The target is ribosylnicotinamide kinase from Bacteroidota.

Target sequence: MEKIPEQSEFDGLRIVLYGPESTGKSTLANQLAAHYQEPQVSEFARVYLQEKMDRTGTVCSFGDIVPIAIGQRESENKAATQAGRLLFCDTDILETYVYSTIYFNRAPQELVRSLKASSYDLYLLMDIDTKWTPDDLRDRPQERKSIFKKFQQTLEEFKQPYKIITELGHQRFLNAIAAIDDLLL

Starting binder: GLTEEQRALFRAFAPEISIFRLFALAFLLRQADSKDDSEEGRANRADAERRLEEFFDALRAKRAARQ

This is the structural model for those sequences.
Amino acid sequence: MEKIPEQSEFDGLRIVLYGPESTGKSTLANQLAAHYQEPQVSEFARVYLQEKMDRTGTVCSFGDIVPIAIGQRESENKAATQAGRLLFCDTDILETYVYSTIYFNRAPQELVRSLKASSYDLYLLMDIDTKWTPDDLRDRPQERKSIFKKFQQTLEEFKQPYKIITELGHQRFLNAIAAIDDLLL
Amino acid sequence: GLTEEQRALFRAFAPEISIFRLFALAFLLRQADSKDDSEEGRANRADAERRLEEFFDALRAKRAARQ
């Protein structure tokens, strides 16, 4: 049975960009990493699932959930060795858990075990907005408000600290900086 | 399963398909393949087939717009 690695020791703060698709998580992660001169961890699930479709012609199955979480955690642990005070995670295994519960109506026990043993210092929960325009055809199958509520409820279920990051564009970046700077004080 | 055309459409647009759609696709395929012949099961299957058709129709339109 494959095991999700434990989080590496890291003296800094782990900040997670978290929330529904097409909320600008990756853009904000890049901006924050550049601003603080610290590393970021890229989303693993997309690369994994795209490679699976290219190789096998098949979509995500429940058996992919633990491998995705392992890859995400391995990337996080590697980046932590290069970080100083902050590590910016463009998603984490909690987001993998959200996908598992929505689309498979369950989650692997190994993922639950790992989540209960995991610690993150702040989740930046990306808000949704009626003025915010999602990606074209790529994001149409989901009810955005109910998905957002699921992301929020899952943070509360696992007792993870979070702030909802509102606004768009440059103001969103400034709001995220304010939240992180408050944590650093 | 996916038809050969549906797989080709998926591959052509894979980098642009959101992570939610990747998970949703797996869910809808299971629903469409369900053997549950109860009234609820038949309704769920029909809904999944409709949503799958809509998804791939959107990709066909996107491909046509590229030409």

All structures and binding outcomes here are computed predictions, not measurements.

## Round 1: R21→K

Binder R21, in helix 2, touches target L137 and hydrogen-bonds to the backbone of R138. The R21→K variant's predicted binding parallels that of the parent sequence, the best design so far, which is replaced only when a variant improves on it. Lysine rests against target D136 instead, suggesting that either long, positive side chain suits this acidic loop.

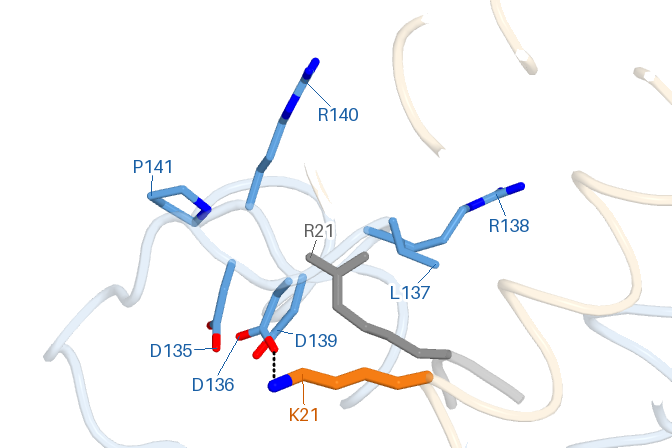
R21→K beside target D136, L137 and R138, with the old side chain gray, the new one orange and target residues blue. Dashes in these pictures mark polar contacts in a single prediction; some don't hold up in repeat predictions, and the text doesn't count them.

## Round 2: F20→I/L59→I

Binder F20, in helix 2, contacts target E21, Y99, Y103 and I147, while binder L59, in helix 3, grazes target L137. With F20→I/L59→I, modelled binding holds steady. I20 keeps all its partners but E21, and I59 meets L137 more fully. An aromatic ring seems dispensable at position 20, although the mutations could offset each other.

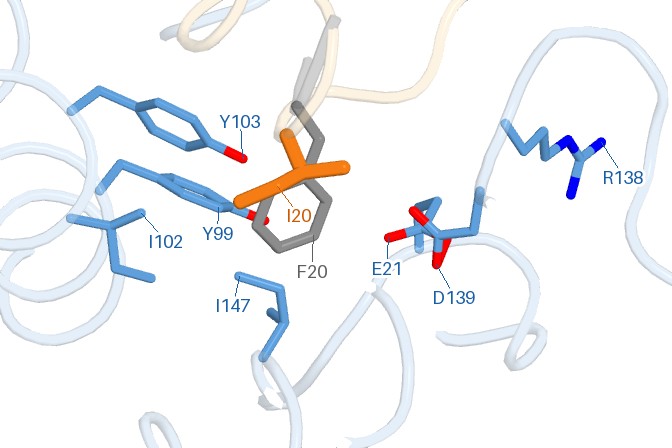
F20→I among target E21, Y99, Y103 and I147.

## Round 3: F23→Y

Binder F23, in helix 2, sits among target C60, I65, Y99, Y103 and F104. Compared with the parent sequence, F23→Y is predicted to bind equivalently. Tyrosine loses I65 and F104, while binder R51 gains a salt bridge to target E143, which may compensate.

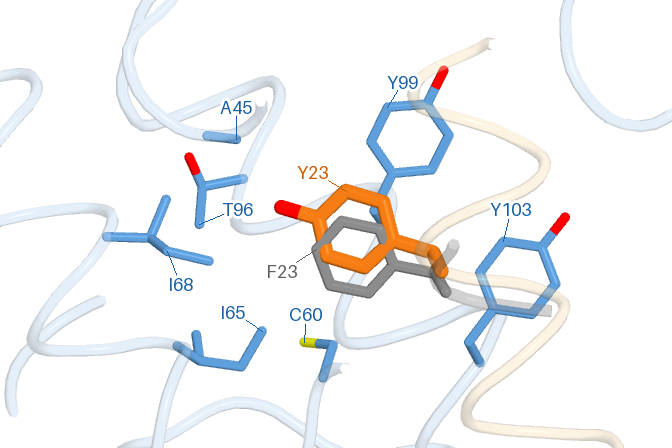
F23→Y among target C60, I65, Y99 and Y103.

## Round 4: I17→T

Binder loop residue I17 hydrogen-bonds through its backbone to target R46. The I17→T variant's computed binding matches that of the parent sequence. Threonine keeps the bond, presumably because a backbone interaction asks little of the side chain.

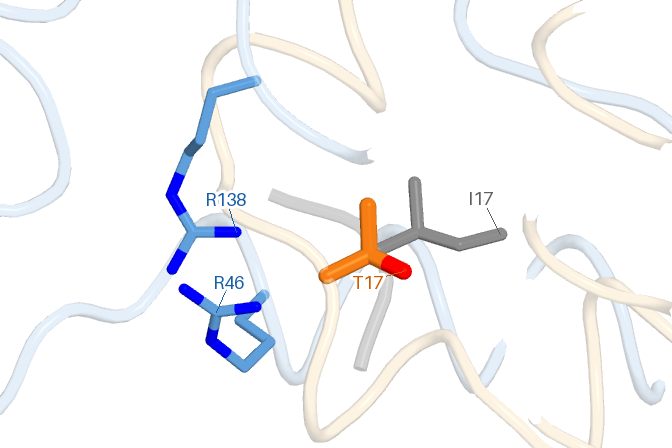
I17→T near target R46 and R138.

## Round 5: R30→A

Binder R30, in helix 2, hydrogen-bonds to the backbone of target Y103 and leans on F104. With R30→A, predicted binding is essentially unchanged. Alanine makes no lasting contact, and binder R51 again pairs with target E143. Either R30 contributes little or that salt bridge covers the loss.

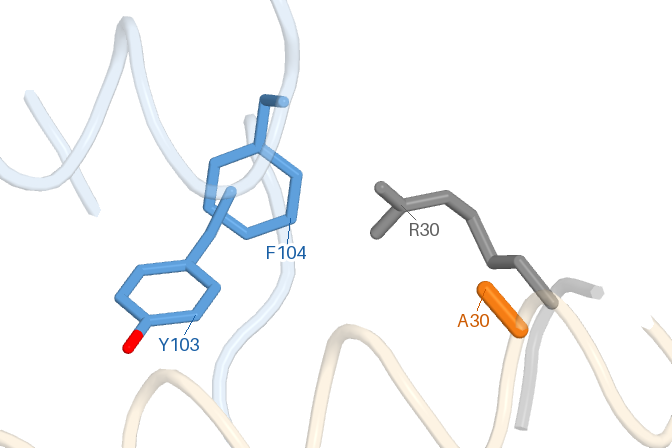
R30→A beside target Y103 and F104.

## Round 6: I19→V

Binder I19 begins helix 2, against target A45 and Y99. Set against the parent sequence, I19→V is predicted to bind better. Valine keeps both contacts and adds target E43 and R46, perhaps because a side chain one carbon smaller seats more closely. V19 is carried forward.

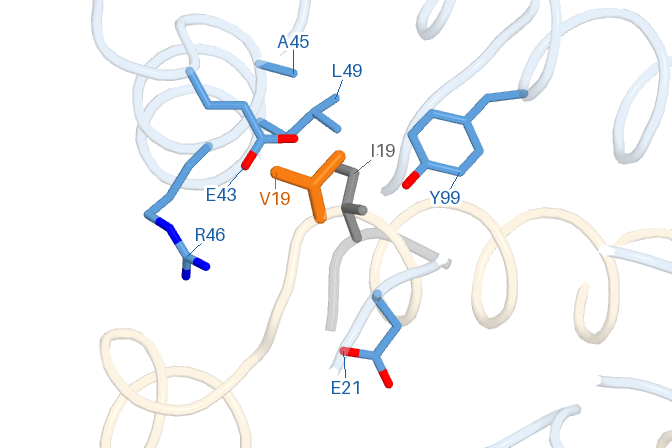
I19→V among target E43, A45, R46 and Y99.

## Round 7: L2→R

L2, in the binder's N-terminal loop, lies against target M53. The L2→R variant underperforms the parent sequence in predicted binding. Arginine trades that contact for a hydrogen bond to the backbone of target G57, which apparently cannot replace nonpolar packing against methionine.

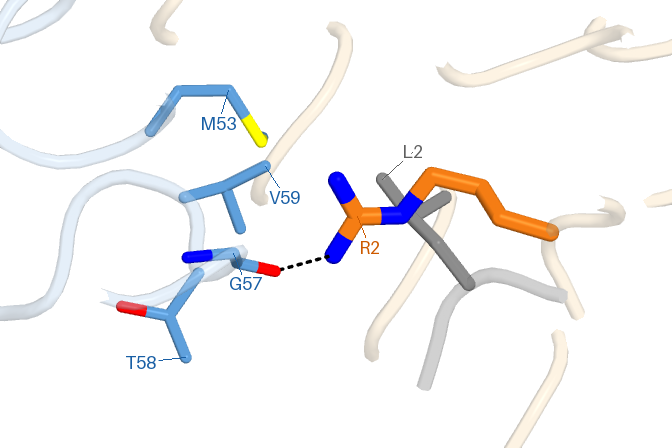
L2→R near target M53 and G57.

## Round 8: I17→M/F27→I

Binder I17 bonds through its backbone to target R46, and binder F27, in helix 2, touches target Y103. With I17→M/F27→I, modelled binding weakens sharply. M17 keeps its bond, and I27 reaches target Y103 and F104. Elsewhere, binder R11 gains a salt bridge to target D54, but binder A14 and R30 lose hydrogen bonds to target Q50 and Y103, respectively. The interface may shift unfavorably, though neither mutation can be singled out.

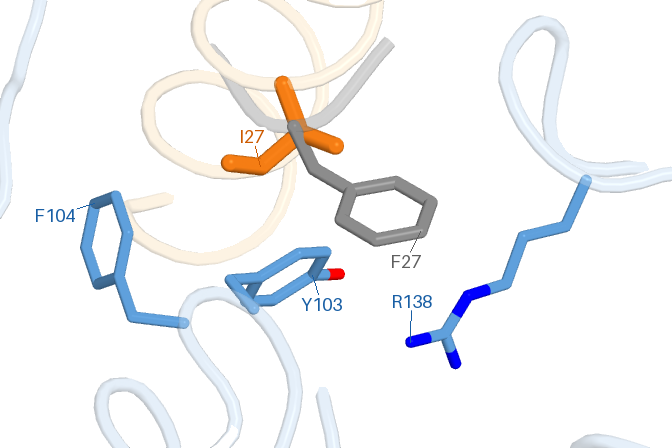
F27→I beside target Y103 and F104.

## Round 9: L2→V/V19→I

Binder L2 contacts target M53, and binder V19 contacts target E43, A45, R46 and Y99. Relative to the parent sequence, L2→V/V19→I is predicted to bind far worse. V2 only brushes target M53 and G57, and I19 loses R46. Round 6 suggests that restoring isoleucine explains part of the decline, and the shorter reach at position 2 may add to it.

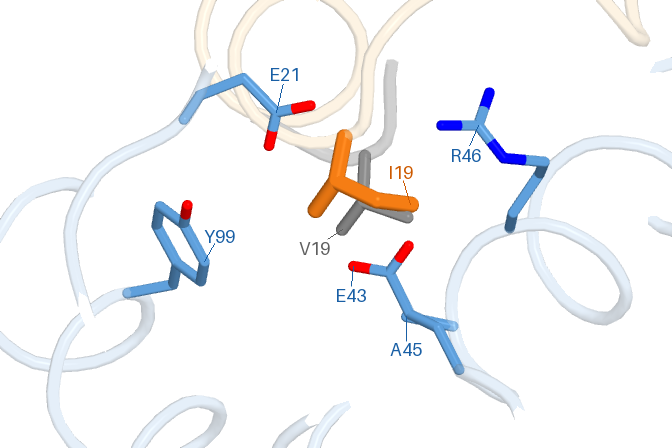
V19→I among target E43, A45, R46 and Y99.

## Round 10: A26→L

Binder A26, in helix 2, nestles against target V59 and C60. The A26→L variant's predicted binding falls far below that of the parent sequence. No reliable bound structure emerges, so the new contacts are unknown. Leucine may be too large for a space that fits a methyl group.

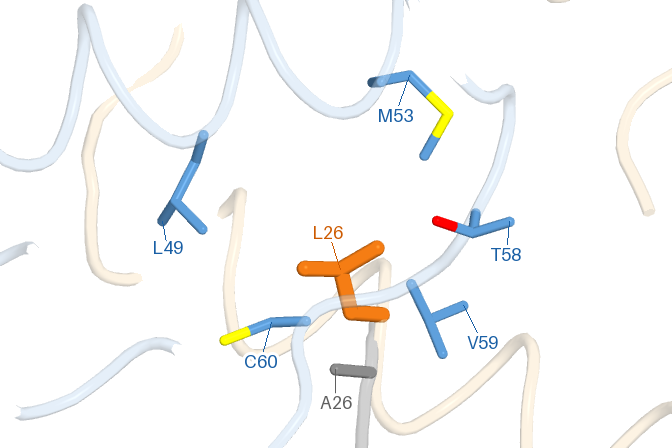
A26→L near target V59 and C60.

## Round 11: F10→A/F23→V

Binder F10, in helix 1, touches target M53, while binder F23 fills a pocket of target L49, C60, I65, Y99, Y103 and F104. With F10→A/F23→V, computed binding weakens. A10 has no stable contact and V23 retains only C60 and Y103, although binder R11 now meets M53. Lost hydrophobic packing is the likely cause, with each mutation's share unresolved.

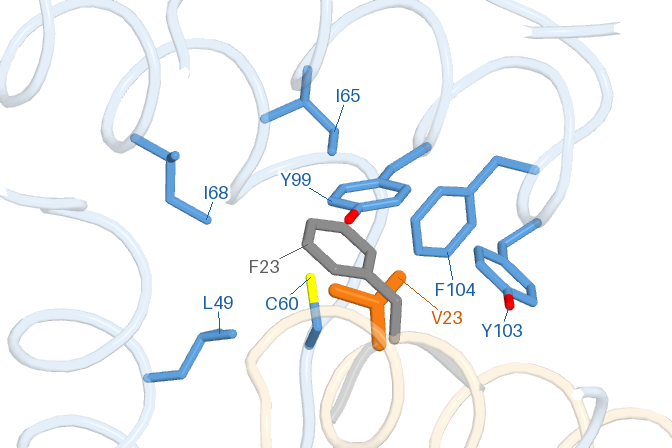
F23→V among target C60, I65, Y99, Y103 and F104.

## Round 12: A26→I

Binder A26 still faces target V59 and C60. Compared with the parent sequence, A26→I is predicted to bind far worse. Again the binder cannot be placed with confidence. Two differently branched side chains fare alike, pointing to size as the probable obstacle.

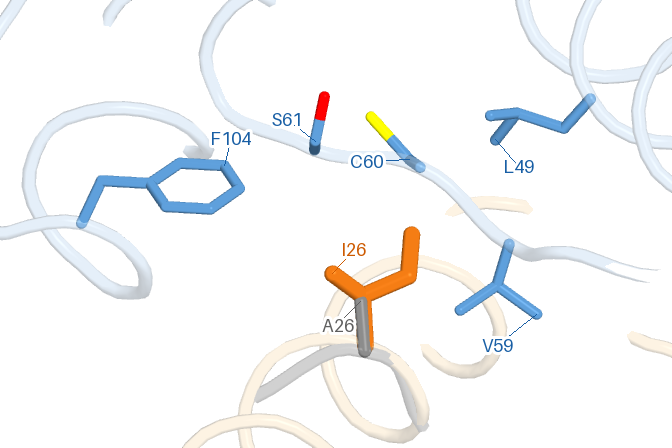
A26→I near target V59, C60 and F104.

## Round 13: R51→Y

In the current parent sequence, R51 of helix 3 forms a salt bridge with target E143. The R51→Y variant underperforms that parent in modelled binding. Tyrosine merely skims target R138, binder R21 loses a salt bridge to target D136, and binder F23 parts from target F104. Positive charge at position 51 probably helps anchor this side of the interface.

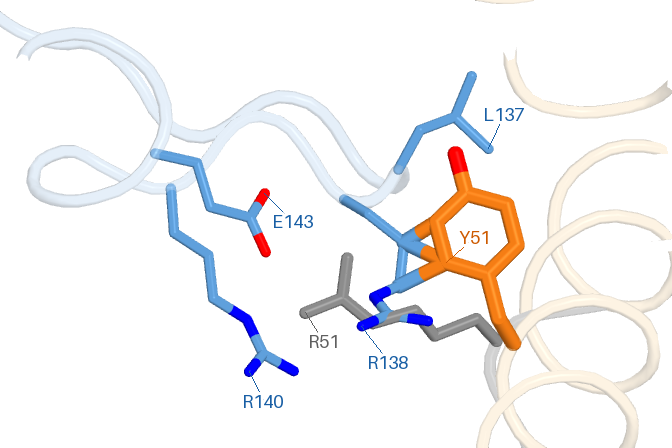
R51→Y near target R138, R140 and E143.

## Round 14: L22→N

Binder L22, in helix 2, rests on target L49. With L22→N, predicted binding improves greatly. Asparagine keeps L49, adds target V59 and hydrogen-bonds to the backbone of C60. The surroundings also adjust, with V59 gaining binder F10 as a partner while losing binder A26 and L29. The amide likely satisfies a backbone polar group, as leucine cannot. N22 joins V19 in the parent sequence.

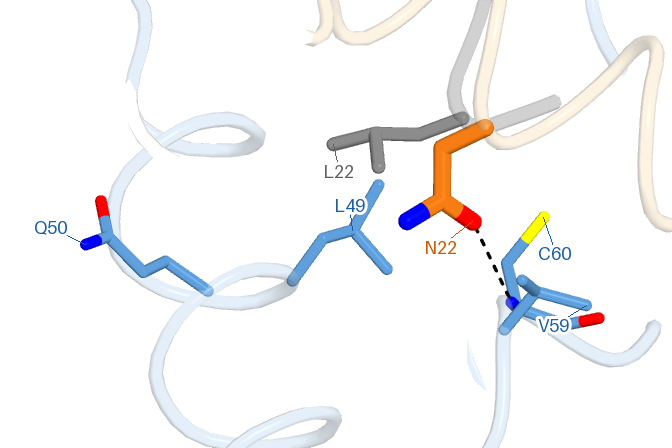
L22→N beside target L49, V59 and C60.

## Round 15: F20→Q/E54→R

Binder F20 contacts target E21, Y99, Y103, R138 and I147, whereas binder E54, in helix 3, has no consistent partner. Set against the parent sequence, F20→Q/E54→R is predicted to bind better. Q20 stays against Y99 and hydrogen-bonds to Y103 and the E21 backbone, while R54 reaches target D136. Binder L2, R7 and F10 also gain contacts along target T56 to T58. Both the new hydrogen bonds and the charge reversal near an acidic loop could help, but their effects are not separated. Both mutations are kept.

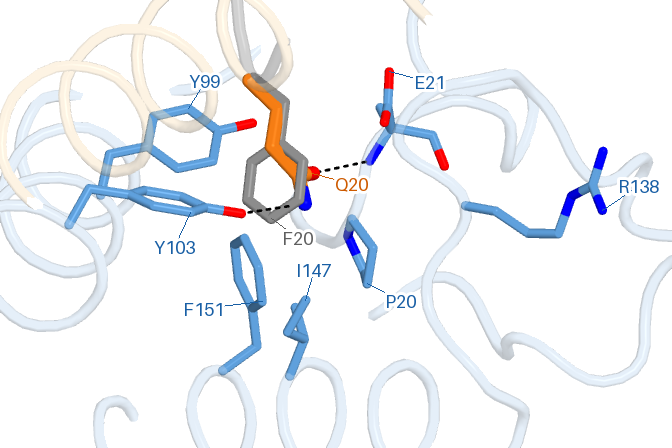
F20→Q among target E21, Y99 and Y103.

## Round 16: L25→F

Binder L25, in helix 2, spans target V59 and L137. The L25→F variant's predicted binding falls short of that of the parent sequence. Phenylalanine keeps only V59, leaving L137 to binder L28, and the contacts just gained along target T56 to T58 disappear. The larger ring may nudge the binder out of position.

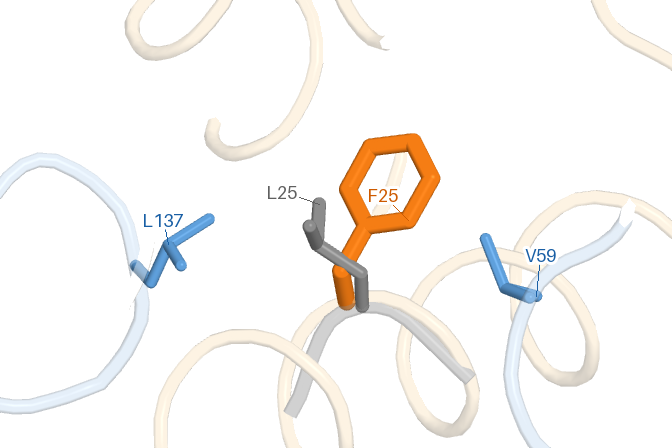
L25→F beside target V59 and L137.

## What the target favors

The best design carries I19→V/F20→Q/L22→N/E54→R. It is predicted to bind far better than the starting binder, with a confidently modelled interface.

Final binder: GLTEEQRALFRAFAPEISVQRNFALAFLLRQADSKDDSEEGRANRADAERRLERFFDALRAKRAARQ

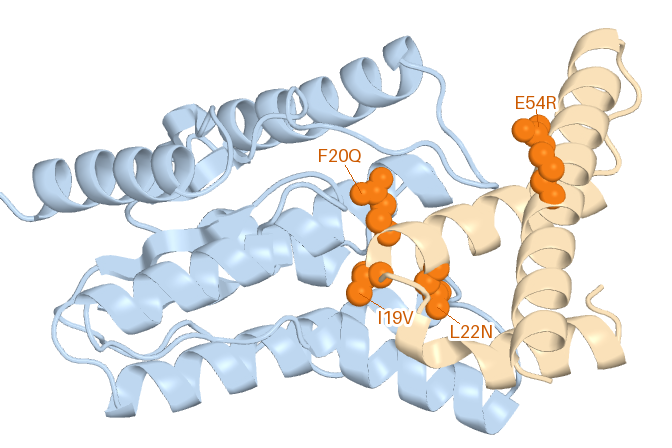
The final complex, with the target pale blue, the binder pale orange and side chains that differ from the start as orange spheres.

Binder helix 2 carries the core of the interface. The predictions favor compact valine at 19, an asparagine at 22 that bonds to the target's C60 backbone, an aromatic ring in the hydrophobic pocket at 23, leucine at 25 and tiny alanine at 26. On one flank, binder L2 and F10 supply nonpolar packing along target M53 to V59. On the other, positive side chains at binder positions 21 and 51 complement target D135, D136, D139 and E143. Glutamine at 20 and arginine at 54 are favored together.

The predictions argue most strongly against bulk at binder position 26, and also against arginine at 2, phenylalanine at 25 and tyrosine at 51. Shrinking F10 and F23 together is disfavored, as are I17→M/F27→I and L2→V/V19→I. Overall, they favor closely fitted nonpolar side chains, with polar groups where the target offers a partner and packing is largely preserved.